Single substitutions in a nanobody directed at a Shewanella DUF2789 domain-containing protein

Target sequence: MRFEPYYSQALFNGDNGMDTTQGDLEHLFQQLGLQSDGISIEGFVKKHHLPEGLLIQQADFWSESQRHFLAEALAEDAQWSDVIDHLDTLLRK

Starting nanobody (VHH) sequence: QLQLVESGGGLVQAGGSMRLSCAASGFDDDYVMGWHRQAPGKQRELVAKIFDERTLYDDSVKGRFTISRDNTKNTVYLQMNSLKVEDTAVYYCAAPDFGTPSGDNYWGQGTQVTVSS

Backbone model:
Amino acid sequence: MRFEPYYSQALFNGDNGMDTTQGDLEHLFQQLGLQSDGISIEGFVKKHHLPEGLLIQQADFWSESQRHFLAEALAEDAQWSDVIDHLDTLLRK
Amino acid sequence: QLQLVESGGGLVQAGGSMRLSCAASGFDDDYVMGWHRQAPGKQRELVAKIFDERTLYDDSVKGRFTISRDNTKNTVYLQMNSLKVEDTAVYYCAAPDFGTPSGDNYWGQGTQVTVSS
């Protein structure tokens, strides 16, 4: 019961071509200071939408420090950028 | 306005059962809900979470506690069976505050559960 589909690499909502895992998303949410279990991540993704043409770090639901982290990670860290791109896909319905 | 109100706490004998309710107003039916508890002198700890039909439980309550929701009443329940003295705590209903970028919850005021031996 605790191992829902969102904890499985094969069931990341159709994102089978990305080299990311549920554990990587949990680590990203921990860095952002957010509740990071799979249920909380799913709830976050359900409640937030990233409109076409807006970069993920530009969304208004981030704090200033969260935006700063996302911008730096995307510019400077390939591993974080892969995970952030995965989250971007999830937020764009 | 967003509001969580717990009810159903009280005194119960060890081995007994109790059901807590959390009335949620201002939340839609696609929100994460949870129960936390705080025993005297301890930090508040997660007991269970529910989103849609998915649930998560702390290991100390697995098999004894069941979280459920009734979207027609905007109410979340915690069915507590086989209660132990160690389950004595104030129980709080919680929902993540997705309206701000904090990791914090909206919290109810809490309901006392006391398990006597």

The site on the Shewanella DUF2789 domain-containing protein centres on a helix bearing Ile39, Ser40, Glu42, Gly43, Phe44, Lys46 and Lys47. It extends to the flanking loop residues Gly33 to Asp37 and His48, and to a second segment from Asp60 to Gln66. Residues are numbered sequentially along each chain, not by an antibody scheme. None of these binders has been made or assayed; all structures and outcomes are computed. Each design makes one substitution in the best design so far, initially the starting nanobody.

The first design changes binder Leu56 to Tyr in CDR2, where the leucine rests against target Asp37. The variant shows poorer predicted binding and is set aside. Its pose cannot be modelled reliably, so the contacts offer no explanation.

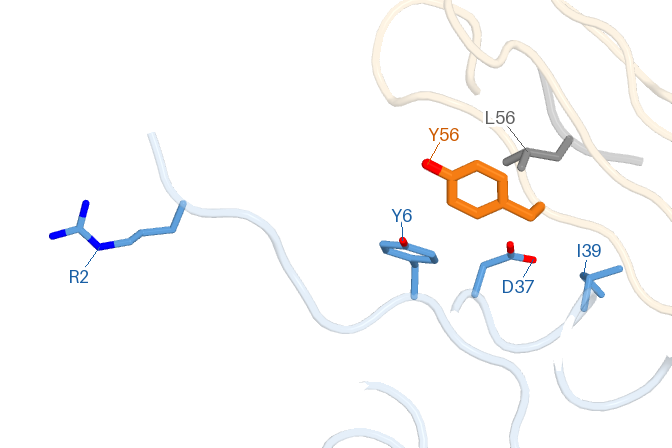
Leu56 to Tyr, with the old side chain in gray, the new one in orange and target Arg2, Tyr6, Asp37 and Ile39 in blue. Only one of the repeated predictions is pictured each time, with dashes for its possible hydrogen bonds; the description keeps to bonds found in a majority of the models.

Binder Phe98 to Asn replaces a CDR3 ring that lies against target Gly43, Phe44, Lys47 and His48. There is probably no real difference in predicted affinity, and Phe98 stays. The asparagine keeps only the Lys47 contact and a backbone hydrogen bond to His48, which may be enough to anchor the loop.

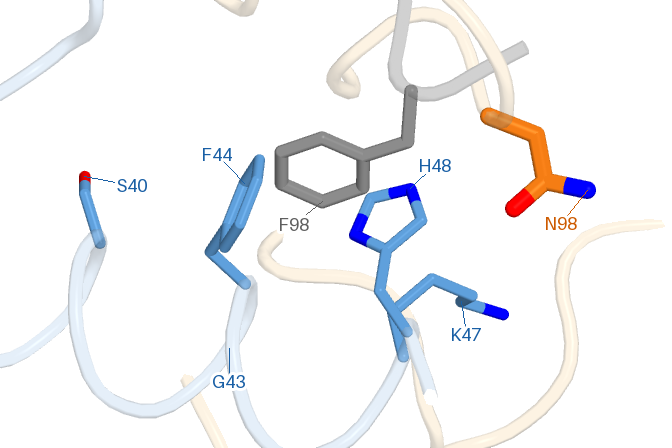
Phe98 to Asn, with target Gly43, Phe44, Lys47 and His48.

Binder Arg54 to Leu alters a CDR2 residue that touches target Ile39 and forms a salt bridge with Glu42. The modelled binder is likely on par with the best design so far, which keeps Arg54. Leucine contacts both target residues, and binder Lys49 and Leu56 now also reach Ile39, so nonpolar packing may offset the lost charge pair.

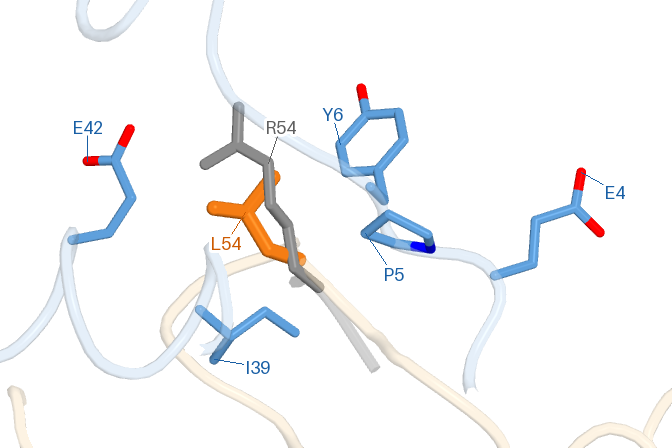
Arg54 to Leu, with target Tyr6, Ile39 and Glu42.

Binder Tyr57 to Asn changes a CDR2 residue with no persistent target contact. Predicted affinity roughly matches that of the best design so far, and Tyr57 stays. Asparagine does not engage the target either, which probably explains the result.

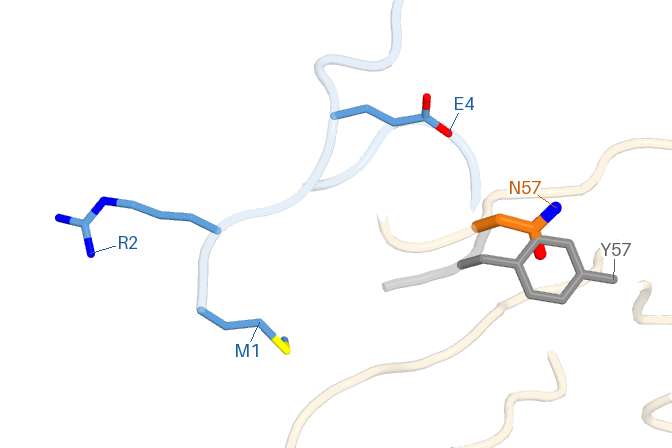
Tyr57 to Asn, with target Met1, Arg2 and Glu4.

Binder Pro101 to Tyr falls in CDR3, where the proline meets target Trp62 and Ser63 and makes a backbone hydrogen bond to Gln66. Predicted binding is improved, and Tyr101 is carried forward. Tyrosine keeps these contacts and adds target Phe61, while binder Asp30 gains contact with target Lys47. The larger ring plausibly covers more of the aromatic patch formed by Phe61 and Trp62.

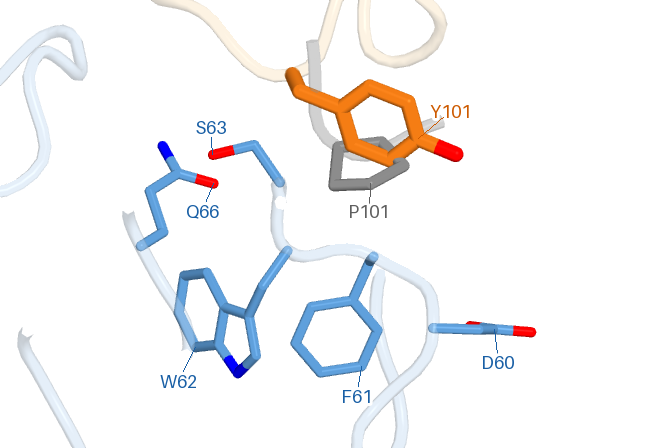
Pro101 to Tyr, with target Phe61, Trp62, Ser63 and Gln66.

Binder Lys49 to Arg exchanges a CDR2 residue that forms a salt bridge with target Asp37 and hydrogen bonds to Gln35 and Ser40. The variant shows much poorer predicted binding, so Lys49 stays. Arginine keeps those partners and also touches Ile39, with small contact shifts elsewhere. The contacts do not explain the loss, although the broad guanidinium group may fit this polar site less well than a compact amine.

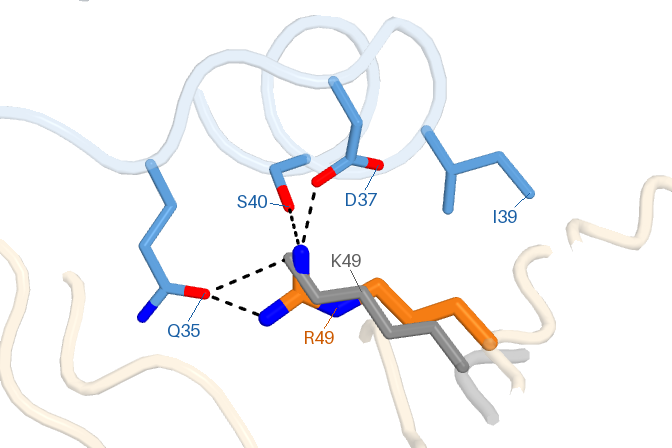
Lys49 to Arg, with target Gln35, Asp37, Ile39 and Ser40.

Binder Gly103 to Met adds a side chain where the CDR3 backbone hydrogen bonds to target Gly33 and Gln35. The prediction is a large loss in affinity, and Gly103 is retained. The hydrogen bonds persist and methionine settles against target Leu34 and Gln35, so the cause is not evident from the contacts.

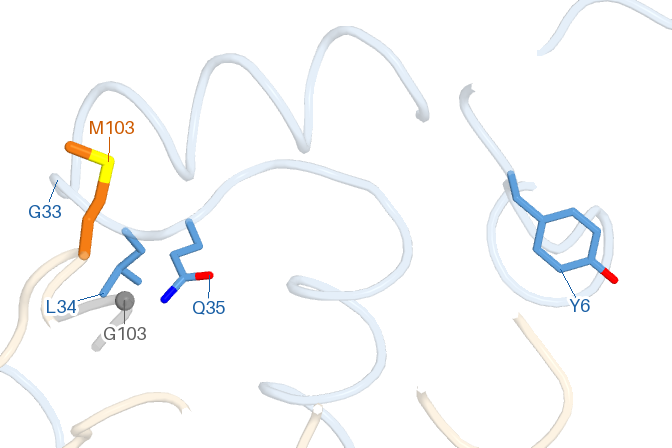
Gly103 to Met, with target Gly33, Leu34 and Gln35.

Binder Phe98 to Gly removes the ring that, in the best design so far, sits against target Phe44, Lys47 and His48. The modelled binder is likely much looser and is discarded. Glycine makes no lasting target contact, and binder Asp30 loses its packing against Lys47. The end of the target helix is probably left uncovered, and the binder loop may also become more flexible.

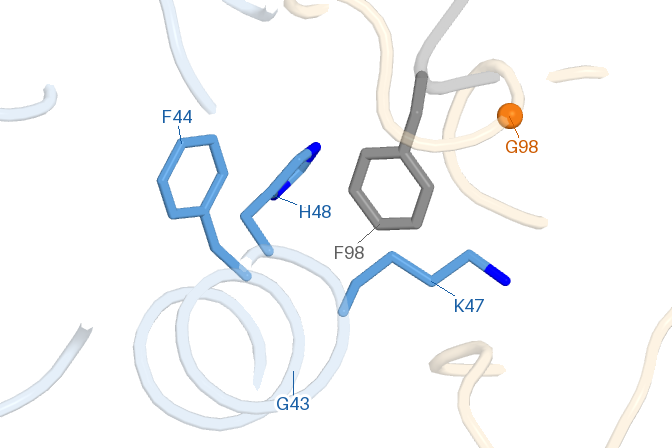
Phe98 to Gly, with target Gly43, Phe44, Lys47 and His48.

Binder Ser102 to Ile changes a CDR3 residue that only grazes target Gly33 and Leu34. Predicted affinity is sharply decreased, and Ser102 stays. Isoleucine contacts Gly33, but the neighbouring binder Tyr101 comes away from target Phe61, Trp62 and Ser63. The branched side chain appears to shift the loop, sacrificing aromatic packing for a minor contact.

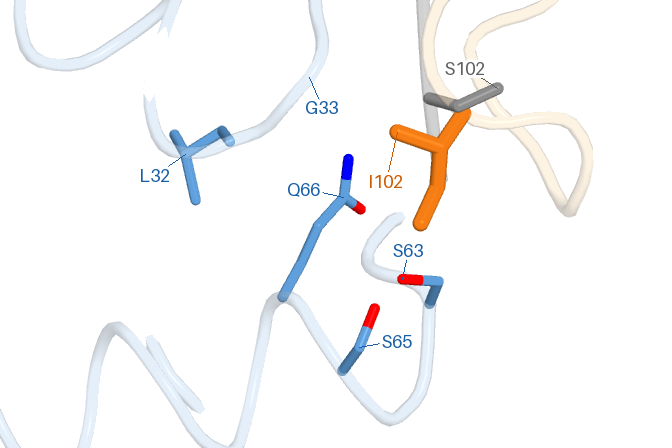
Ser102 to Ile, with the old binder superposed on the new pose, and target Gly33, Ser63 and Gln66.

Binder Arg54 to Tyr replaces the arginine that lies on target Ile39 and pairs with Glu42. Predicted binding is strongly impaired, and Arg54 stays. Tyrosine keeps Ile39 but touches target Tyr7 and Ser8 instead of Glu42. Because leucine is tolerated without a salt bridge, the likelier cause is the ring's bulk or the complete loss of contact with Glu42.

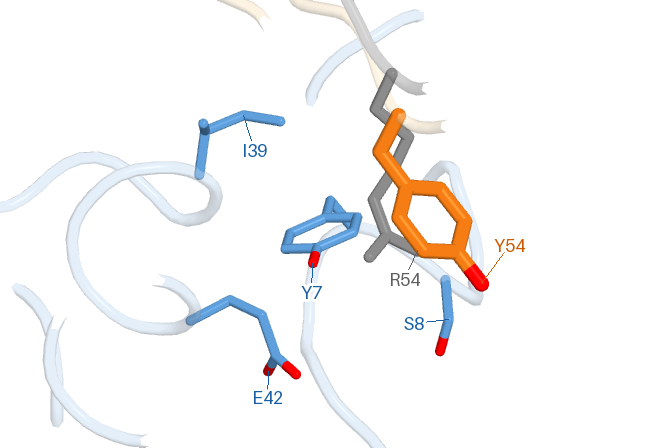
Arg54 to Tyr, with target Tyr7, Ser8, Ile39 and Glu42.

Binder Tyr31 to Leu exchanges a CDR1 ring that leans on target Lys47. The variant shows poorer predicted binding and is not kept. Leucine has no stable target contact, and binder Asp30 trades packing on Lys47 for a salt bridge with target Lys46. An aromatic face probably suits the long, cationic lysine better than a shorter aliphatic group does.

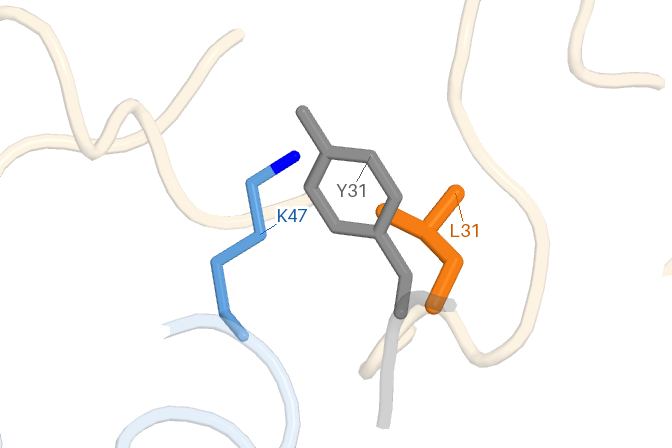
Tyr31 to Leu, with target Lys47.

Binder Phe98 to Pro again changes the residue facing target Phe44, Lys47 and His48. A large loss in affinity is predicted, so Phe98 stays. Like glycine, proline makes no sustained contact with the target. It also lacks an amide hydrogen and restricts the backbone, and so may be unable to hold the loop as asparagine does.

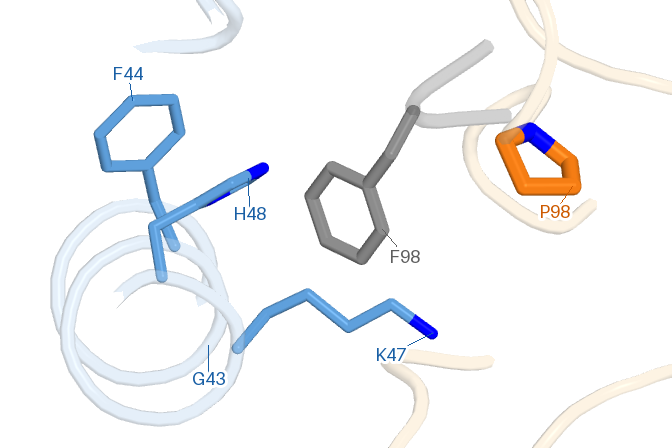
Phe98 to Pro, with target Gly43, Phe44, Lys47 and His48.

Binder Phe98 to Tyr adds a hydroxyl to the ring contacting target Phe44, Lys47 and His48. The modelled binder is likely tighter than the best design so far, and Tyr98 is carried forward alongside Tyr101. The contacts are unchanged and do not explain the gain. A ring with a polar edge may simply suit this partly aromatic, partly charged surface.

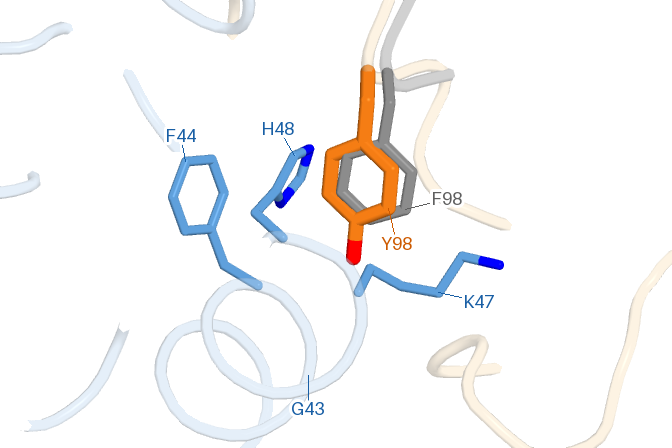
Phe98 to Tyr, with target Gly43, Phe44, Lys47 and His48.

Binder Asp30 to Asn neutralizes a CDR1 residue that rests on target Lys46. Computed affinity is about level with that of the best design so far, and Asp30 stays. Asparagine touches both Lys46 and Lys47, suggesting that a negative charge is dispensable here despite the nearby lysines.

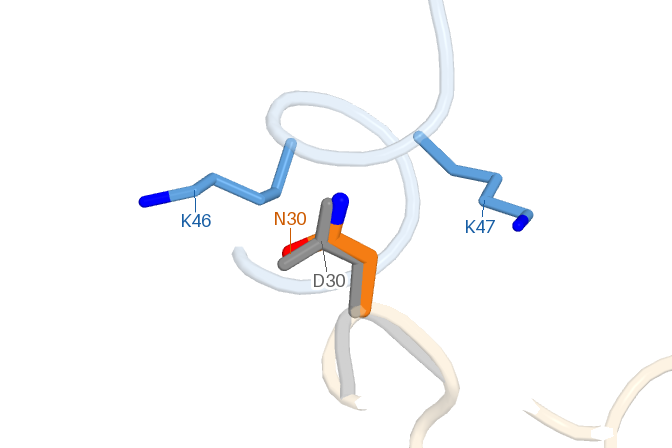
Asp30 to Asn, with target Lys46 and Lys47.

Binder Tyr101 to Pro restores the starting residue where tyrosine covers target Phe61, Trp62 and Ser63 and bonds through its backbone to Gln66. Predicted binding is greatly impaired, and Tyr101 stays. Proline touches only Phe61 and Trp62. Binder Tyr98 shifts from target Phe44 toward Gly43, and binder Gly103 loses its hydrogen bond to target Gly33, so Tyr101 may help to seat the whole of CDR3.

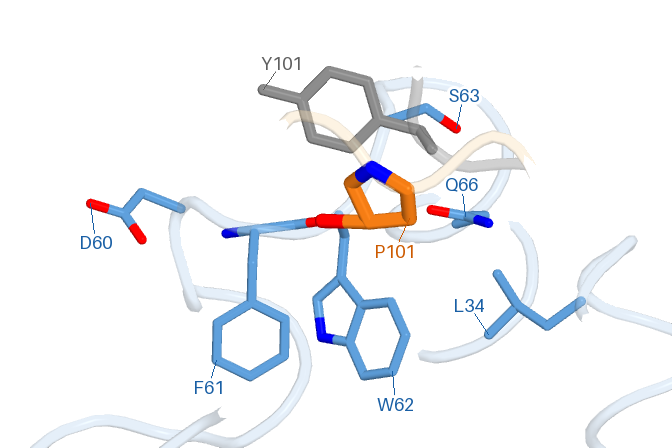
Tyr101 to Pro, with target Phe61, Trp62, Ser63 and Gln66.

Binder Thr55 to Phe enlarges a CDR2 residue in marginal contact with target Ile39. The variant shows essentially unchanged predicted binding, and Thr55 stays. Phenylalanine likewise only brushes Ile39, so its extra nonpolar surface probably goes unused.

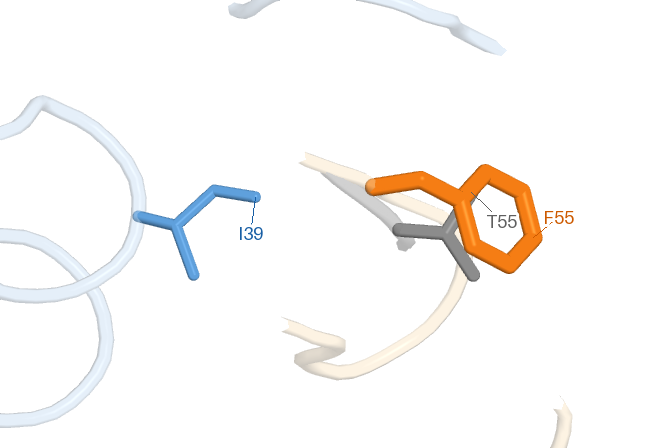
Thr55 to Phe, with target Ile39.

Binder Tyr101 to Val puts a small, branched residue in place of the one engaging target Phe61, Trp62, Ser63 and Gln66. The expected result is a large loss in affinity, and Tyr101 is retained. Valine holds none of these contacts, and binder Gly103 loses its hydrogen bond to target Gln35. As with proline, the disturbance seems to spread along the loop, and contacts gained elsewhere do not compensate.

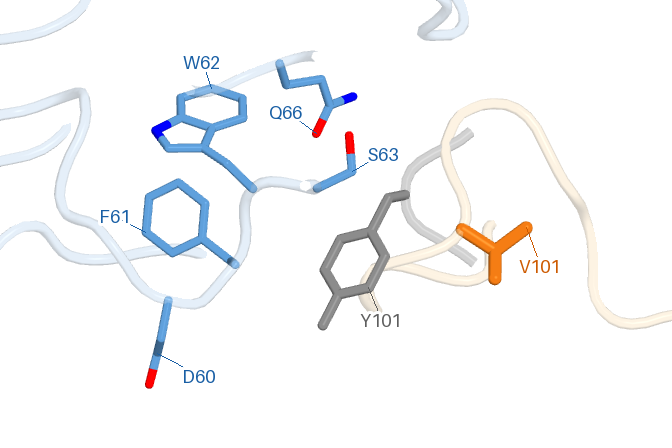
Tyr101 to Val, with target Phe61, Trp62, Ser63 and Gln66.

Binder Val32 to Tyr enlarges a CDR1 residue that abuts target Ile39. Predicted affinity is decreased relative to the best design so far, and Val32 stays. Tyrosine packs against Ile39 and Ser40 and hydrogen bonds to target Gln35 and Ser40, so the contacts alone do not account for the loss. One possibility is that it crowds polar groups already served by binder Lys49.

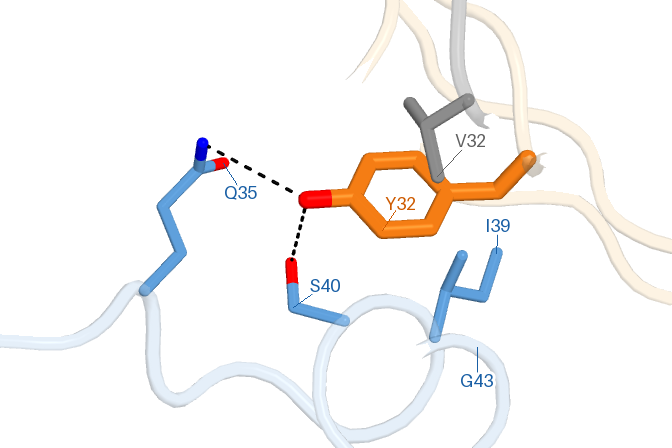
Val32 to Tyr, with target Gln35, Ile39, Ser40 and Gly43.

Binder Gly103 to Lys places a charged side chain on the backbone that bonds to target Gly33 and Gln35. The modelled binder is likely on par with the best design so far, which keeps Gly103. Lysine preserves the hydrogen bonds and lies along target Gly33, Leu34 and Gln35. Methionine makes similar contacts yet fares far worse, so neither size nor contacts explain the difference.

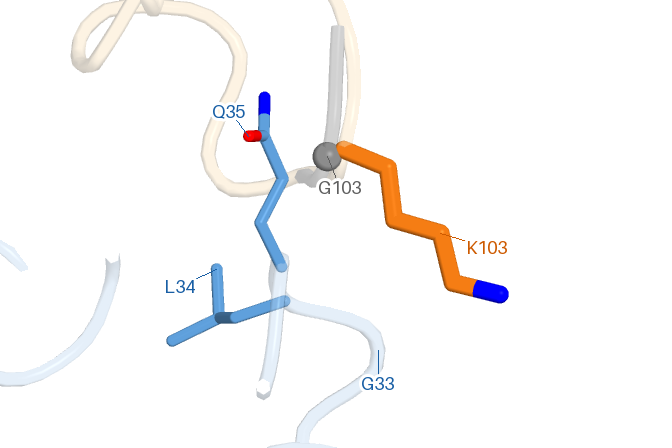
Gly103 to Lys, with target Gly33, Leu34 and Gln35.

The best design overall carries Phe98 to Tyr and Pro101 to Tyr. It is predicted to bind far better than the starting nanobody, and its interface is modelled with confidence.

Final sequence: QLQLVESGGGLVQAGGSMRLSCAASGFDDDYVMGWHRQAPGKQRELVAKIFDERTLYDDSVKGRFTISRDNTKNTVYLQMNSLKVEDTAVYYCAAPDYGTYSGDNYWGQGTQVTVSS

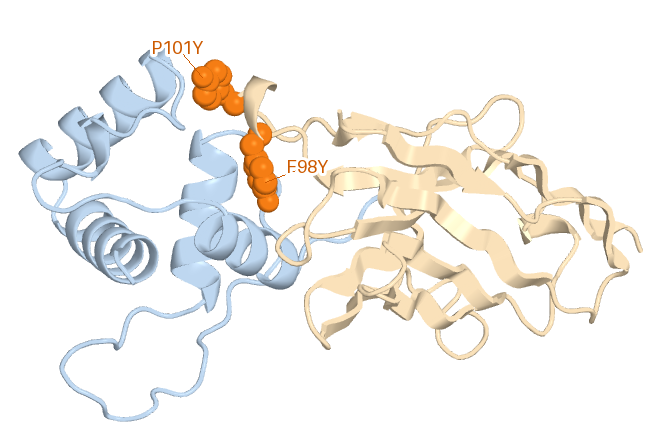
The final complex, with the target in pale blue, the binder in pale orange and the Tyr98 and Tyr101 side chains as orange spheres.

The predictions favor a binder with tyrosines in CDR3 at position 98, against target Phe44, Lys47 and His48, and at position 101, against target Phe61, Trp62 and Ser63. They favor keeping the small Ser102 next to them, with the backbone at 103 bonded to target Gly33 and Gln35; glycine or lysine serves there. Elsewhere on the binder, they prefer lysine at 49 for target Gln35, Asp37 and Ser40, an aromatic ring at 31 for target Lys47, and a compact valine at 32 for target Ile39. Binder Asp28, Phe51 and Asn105 also contact the target but are not varied. Charge appears optional at binder positions 30 and 54, and the substitutions at the peripheral positions 55 and 57 make little difference.

The predictions disfavor glycine or proline at 98, proline or valine at 101, isoleucine at 102, methionine at 103, arginine at 49, leucine at 31, and tyrosine at 32, 54 or 56. Added contacts alone are a poor guide to predicted affinity for this target, where the gains come from aromatic CDR3 side chains that leave the surrounding polar contacts in place.